Interviewer: The target is a bacterial polymer-forming cytoskeletal protein.

Its sequence is: MASAEKELYVSTLIEEGSAFEGRLSFSGTAKIAGQFKGEIYTKDHVVITETAQVHAEIEAGYVTIMGALEGNIVASKKVTMMPPATFRGTVTTPSLKIEEGVVFEGASYVPKV

The starting minibinder is: GPEHKVEIEIDYIDEDGEPQVEIKNFEVEEEEDAFSLFKRESRRAKEKYDVENVSLDITPLDN

The predicted pose of the binder on its target:
């Protein structure tokens, strides 16, 4: 059962092997480990885990990517990409962090204040 | 002129087995240049150290 990390407030979970198509809007953290196609809106955190395959437009506070994502991200706070992430599309965020090993194909925009 | 701040963090293990951190800072005009620096600095670090991780952080630069 649940880890000791801050995942206590995970409000949405799409497990590996599950698939969803549609518009997801929530507070708290969504962890996506399965397939998602559509749109995601939150003021908080989206976590795309290593097993995920996501095709989406994402507007969030924080986005953490460890799996496959194709689409456009607008994050008001930060985007972090960690291996084995593959990302294709565009990212707009005031802070972009990428660990070595991430496949990044596309454009990023870190807007001025 | 440069528009972005770039921080590259290299986490490595020294000869005594202790974790160490090297931080390099750059200012670049294009975000593409940040990715080029990332690749270059990662390669250079791996030639020199037992590297655990390399990360790139891009934020805006006030001119």
């Amino acid at each position: 059962m649940a880890s000791a990390e801050k995942e206590l407030y995970v409000s949405t979970l799409i497990e590996e092997g599950s698939a969803f198509e549609g518009r997801l809007s929530f507070s708290g953290t969504a962890k996506i480990a399965g397939q998602f196609k559509g749109e995601i809106y939150t003021k908080d955190h989206v976590v795309i885990t290593e097993t995920a395959q996501v095709h989406a437009e994402i507007e969030a506070g924080y986005v953490t990517i460890m799996g496959a994502l194709e689409g456009n991200i607008v994050a008001s706070k930060k985007v972090t990409m960690m291996p084995p992430a593959t990302f294709r599309g565009t990212v707009t965020t005031p802070s972009l962090k990428i660990e070595e090993g991430v496949v990044f194909e596309g454009a990023s925009y870190v807007p001025k204040v | 002129g440069p528009e972005h701040k770039v921080e590259i963090e290299i986490d490595y293990i020294d000869e005594d087995g202790e974790p160490q951190v090297e931080i390099k800072n750059f200012e670049v005009e294009e975000e593409e240049d940040a990715f080029s620096l990332f690749k270059r600095e990662s390669r250079r670090a791996k030639e020199k150290y037992d590297v655990e991780n390399v990360s790139l952080d891009i934020t805006p630069l006030d001119n």

Designer: All the structures and binding changes here are computed by a model, not measured.

Interviewer: How does the binder mutation E31N look for binding?

Designer: Poor; predicted binding deteriorates. In the binder's helix, E31 hydrogen-bonds to target S108 and the backbone of V110, and rests against Y109 and V110. The shorter asparagine engages only S108, and binder E3 also loses target K112. Giving up the reach to V110 and its neighbor may be the cost.

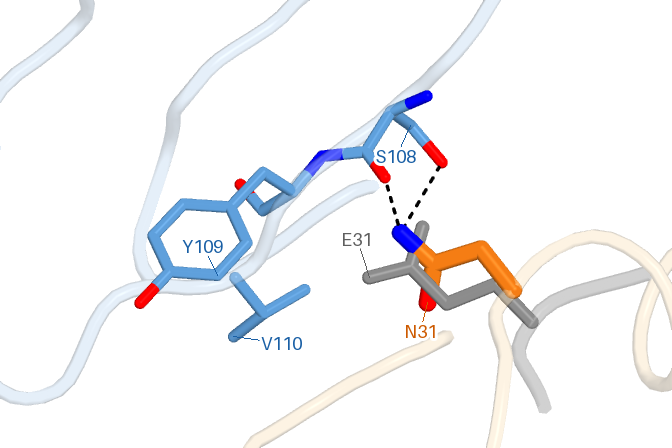
E31N beside target S108, Y109 and V110, with the old side chain gray, the new one orange and target residues blue. Dashes in these pictures mark polar contacts in a single prediction; the text goes by what most predictions agree on, which may be fewer bonds.

Interviewer: Describe the change in predicted affinity resulting from I58E.

Designer: It falls steeply. I58, on the binder's third strand, pairs its backbone with target L96 and touches target V110. With glutamate, the model finds no reliable bound arrangement, plausibly because a charge is unwelcome in this nonpolar spot.

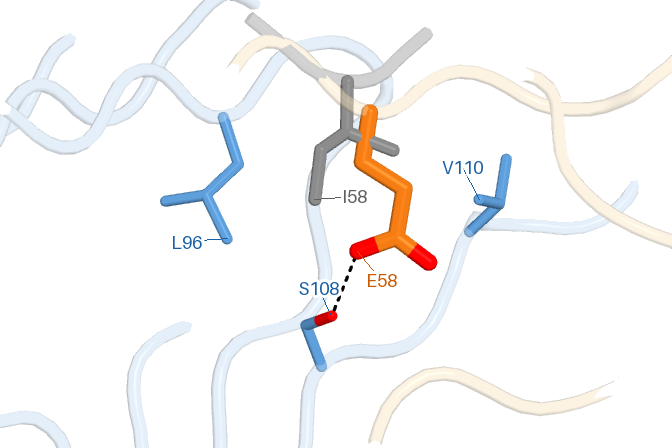
I58E with target L96, S108 and V110.

Interviewer: What's the binding verdict on I58T?

Designer: Unfavorable: much weaker predicted binding, again without a convincing complex. Threonine branches like isoleucine but is smaller and polar, so branching alone seems insufficient beside target V110. The starting design remains the baseline.

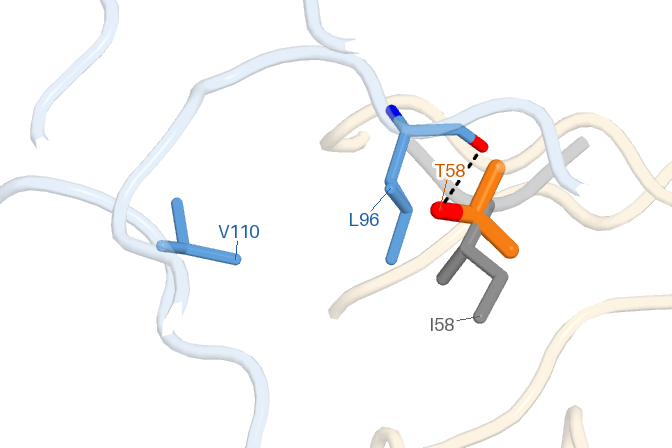
I58T with target L96 and V110.

Interviewer: How does L56V look?

Designer: Promising: modelled binding improves. This third-strand residue keeps its backbone hydrogen bond to target I98 and now also nestles against that residue. Binder D57 gains a salt bridge to target K78 and a hydrogen bond to target S95, though binder V54 loses its packing against target E100. Valine favors strands, which may help seat this edge. L56V joins the baseline.

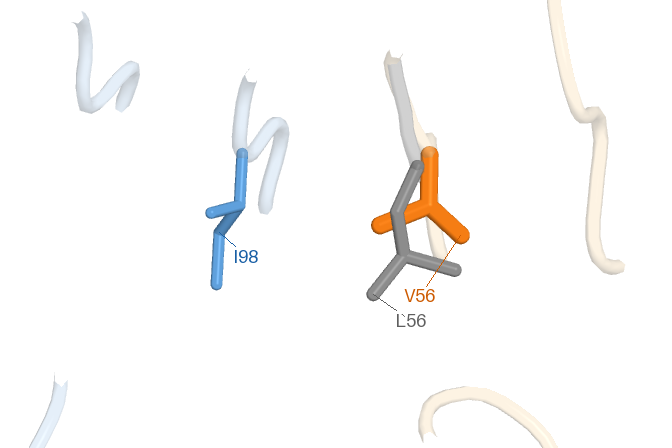
L56V with target I98.

Interviewer: What happens to predicted affinity with N53P?

Designer: It drops sharply. Binder N53 only grazes target E99 and E100, yet the proline variant cannot be placed with confidence. Proline restricts the backbone and lacks an amide hydrogen, so it may distort the third strand just where binder V54 pairs with target E100.

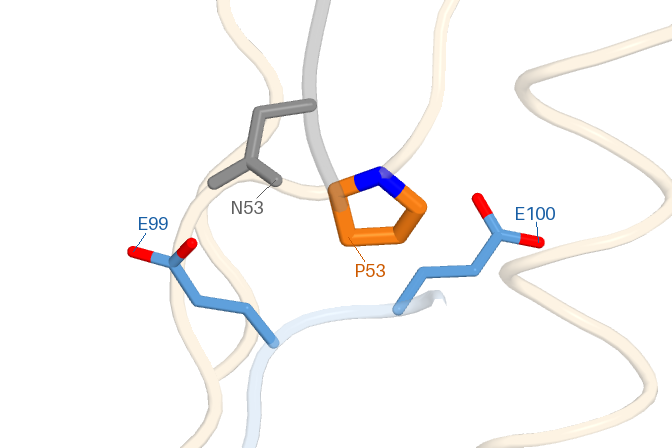
N53P laid onto the baseline's pose, near target E99 and E100.

Interviewer: What's the verdict on F38W?

Designer: Unfavorable: weaker computed binding. From the binder's helix, F38 lies against target I98 and E100, and tryptophan touches both along with E99. Those contacts don't explain the decline, though the larger ring may fit less comfortably.

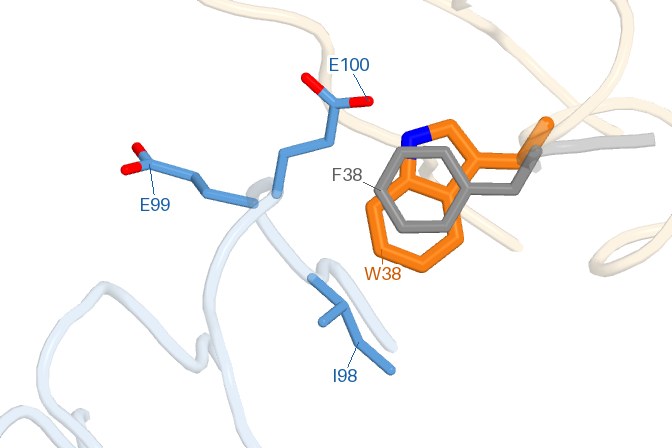
F38W with target I98, E99 and E100.

Interviewer: How does T59V look for binding?

Designer: Poor; binding is predicted to weaken. Either residue sits against target S95 from the binder's third strand, so the contacts offer no clear cause. Valine replaces a hydroxyl with a methyl, which may suit a serine neighbor less well.

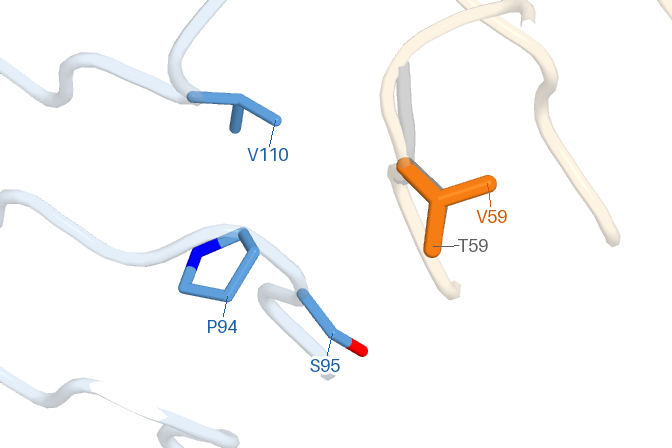
T59V with target P94, S95 and V110.

Interviewer: Describe the change in predicted affinity from D57L.

Designer: Predicted affinity rises. On the third strand, leucine gives up aspartate's salt bridge to target K78 and hydrogen bond to target S95, but stays against target K97. Binder P60 gains contact with target P94, P111 and K112, while binder E3 loses K112. Leucine may suit the hydrocarbon stretch of K97, and the new packing apparently outweighs the lost polar bonds. The baseline is now L56V+D57L.

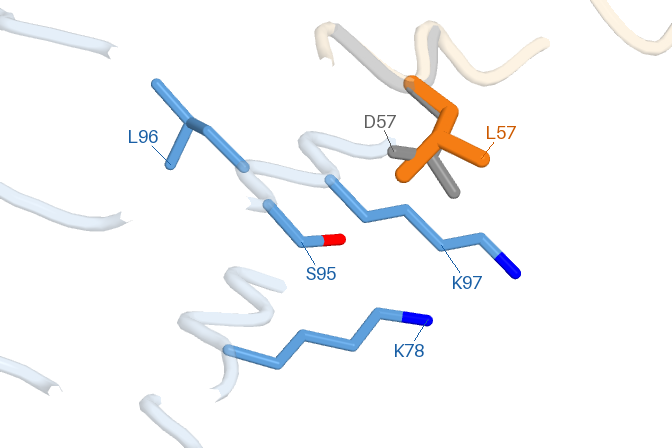
D57L with target K78, S95, L96 and K97.

Interviewer: What's the binding verdict on P60V?

Designer: Unfavorable: far weaker in the prediction. At the end of the binder's third strand, P60 meets target loop residues P94, P111 and K112. Valine yields no dependable pose. Since it is nonpolar too, proline's ring shape or rigidity is probably what matters.

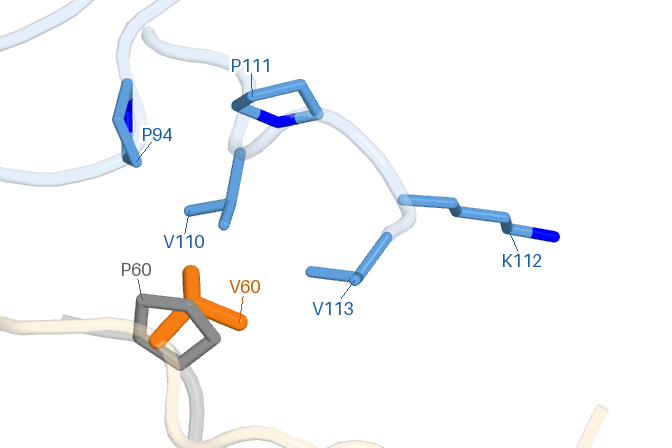
P60V with target P94, V110, P111, K112 and V113.

Interviewer: How does T59Q look?

Designer: Unremarkable, with predicted binding about the same. Glutamine keeps threonine's contact with target S95 and adds a hydrogen bond to it. Taken with T59V, this suggests that a polar side chain suits the position, though an extra bond need not pay off. The baseline keeps T59.

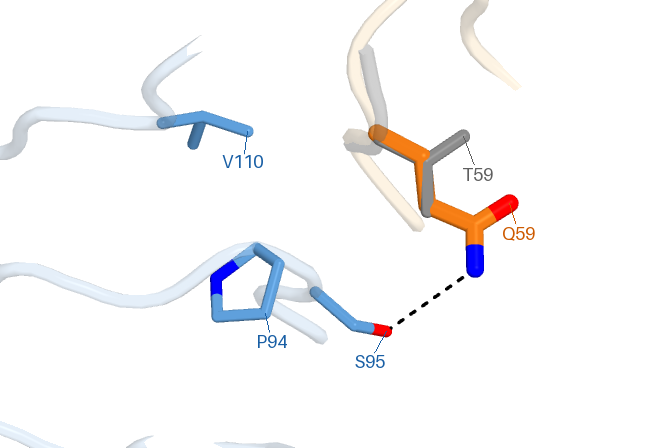
T59Q with target P94, S95 and V110.

Interviewer: How does predicted affinity respond to F38R?

Designer: It falls a long way. In this baseline, binder F38 covers target I98, E99 and E100. Arginine might seem a match for those glutamates, but the model settles on no trustworthy complex. The nonpolar ring over I98 appears more valuable than an opposite charge.

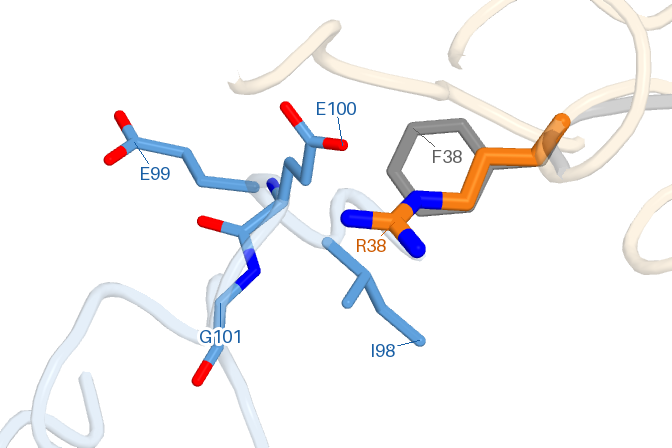
F38R laid onto the baseline's pose, near target I98, E99, E100 and G101.

Interviewer: What's the verdict on F35Q?

Designer: Unfavorable: much weaker modelled binding. F35, a helical turn from binder F38, also leans on target I98. Glutamine touches target F104 instead. Binder S42 loses its hydrogen bond to target E100, although binder P60 picks up target V110. Taking hydrophobic cover away from I98 is a likely cause.

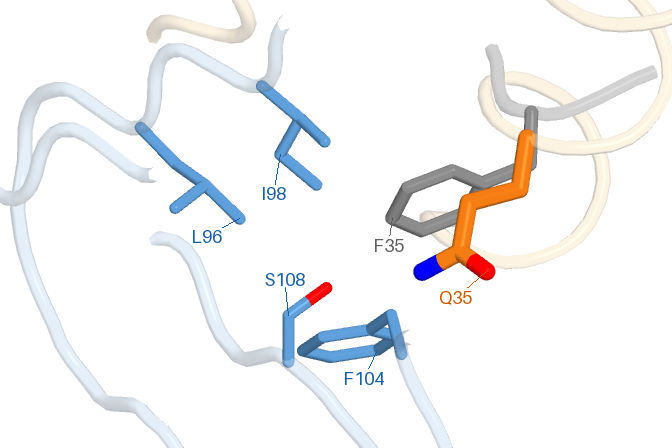
F35Q with target L96, I98, F104 and S108.

Interviewer: How does E31V look for binding?

Designer: Promising: binding is expected to improve. Valine gives up glutamate's contact with target S108 and its hydrogen bond to the target's V110 backbone, yet stays against V110. Binder F35 now reaches S108, and binder V54 regains its packing with target E100. Asparagine here made hydrogen bonds but left V110, so nonpolar contact with that residue seems to count for more. E31V enters the baseline.

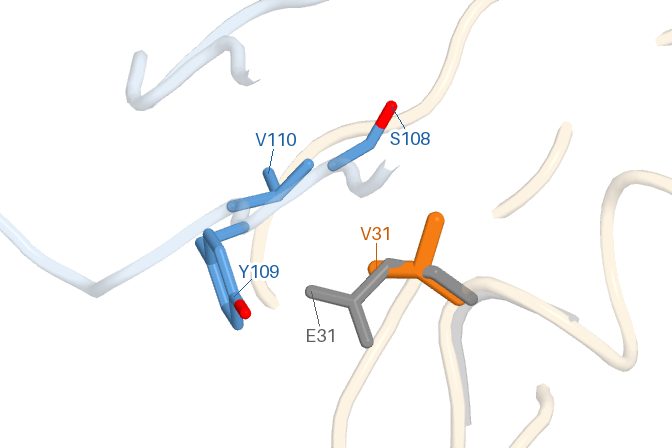
E31V with target S108, Y109 and V110.

Interviewer: Describe the change in predicted affinity with I58Y.

Designer: It plunges. Binder I58 still pairs with target L96 and touches V110, whereas tyrosine leaves the binding geometry uncertain. Together with the glutamate and threonine variants, this points to a site that needs a nonpolar side chain of about isoleucine's size.

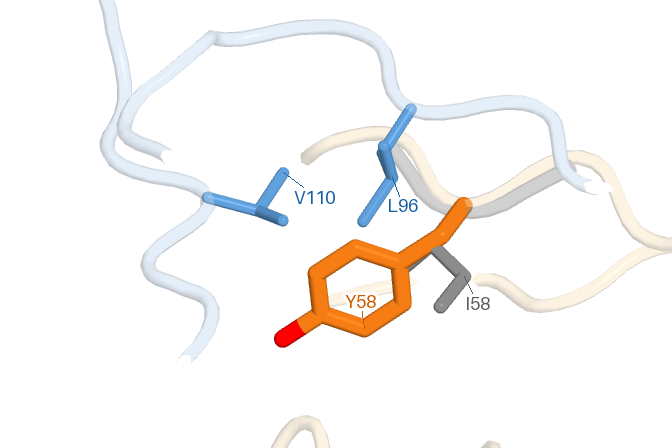
I58Y laid onto the baseline's pose, near target L96 and V110.

Interviewer: What's the binding verdict on S42Y?

Designer: Unfavorable: far weaker predicted binding. S42, in the binder's helix, hydrogen-bonds to target E100, and no credible complex emerges with tyrosine. It also has a hydroxyl, but on a large ring that probably overshoots the glutamate or crowds the site.

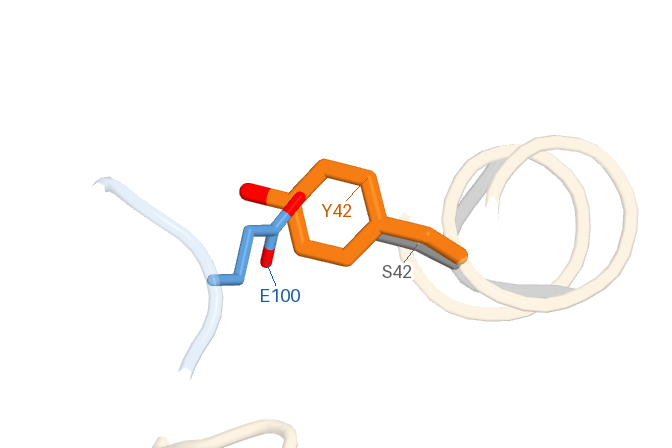
S42Y laid onto the baseline's pose, near target E100.

Interviewer: How does F38Y look?

Designer: Poor; computed binding deteriorates greatly. Tyrosine hydrogen-bonds to the backbone of target E100 but loses phenylalanine's packing against I98 and E100. Binder S42 also loses its hydrogen bond to E100, and binder V54 its packing there. Accommodating the added hydroxyl seems to disturb the whole patch, and the baseline keeps F38.

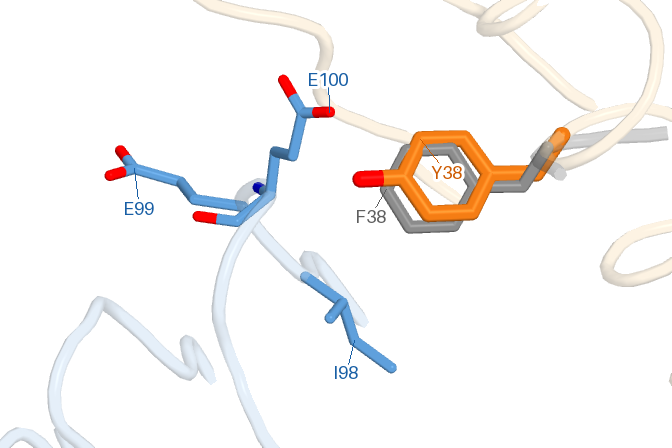
F38Y with target I98, E99 and E100.

Interviewer: Which design comes out best overall?

Designer: E31V+L56V+D57L, which has a confidently modelled interface and is predicted to bind far better than the start.

Its sequence is: GPEHKVEIEIDYIDEDGEPQVEIKNFEVEEVEDAFSLFKRESRRAKEKYDVENVSVLITPLDN

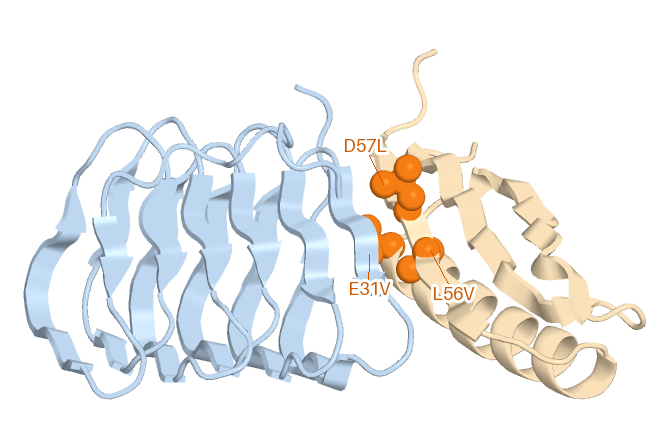
The whole final complex, with the target pale blue, the binder pale orange and the side chains of E31V+L56V+D57L as orange spheres.

Interviewer: What does this target want from a binder?

Designer: The predictions favor a paired strand backed by a helix. Binder V54, V56 and I58 make backbone hydrogen bonds to target E100, I98 and L96. Along that binder strand, the preferred side chains are valine at 56, leucine at 57 against target K97, isoleucine at 58 against target V110, threonine or glutamine at 59 beside target S95, and proline at 60 among the target's loops.

On the binder's helix, they favor valine at 31 against target V110 and phenylalanines at 35 and 38 over target I98. The small binder S42 hydrogen-bonds to target E100, and binder K46 forms a salt bridge with it, though no variant tests K46.

They disfavor proline at binder position 53, charged, polar or bulky replacements at 38 and 58, glutamine at 35, a large ring at 42, and valine at 59 or 60. Across these variants, well-fitted nonpolar contact tends to do more for predicted binding than an added hydrogen bond.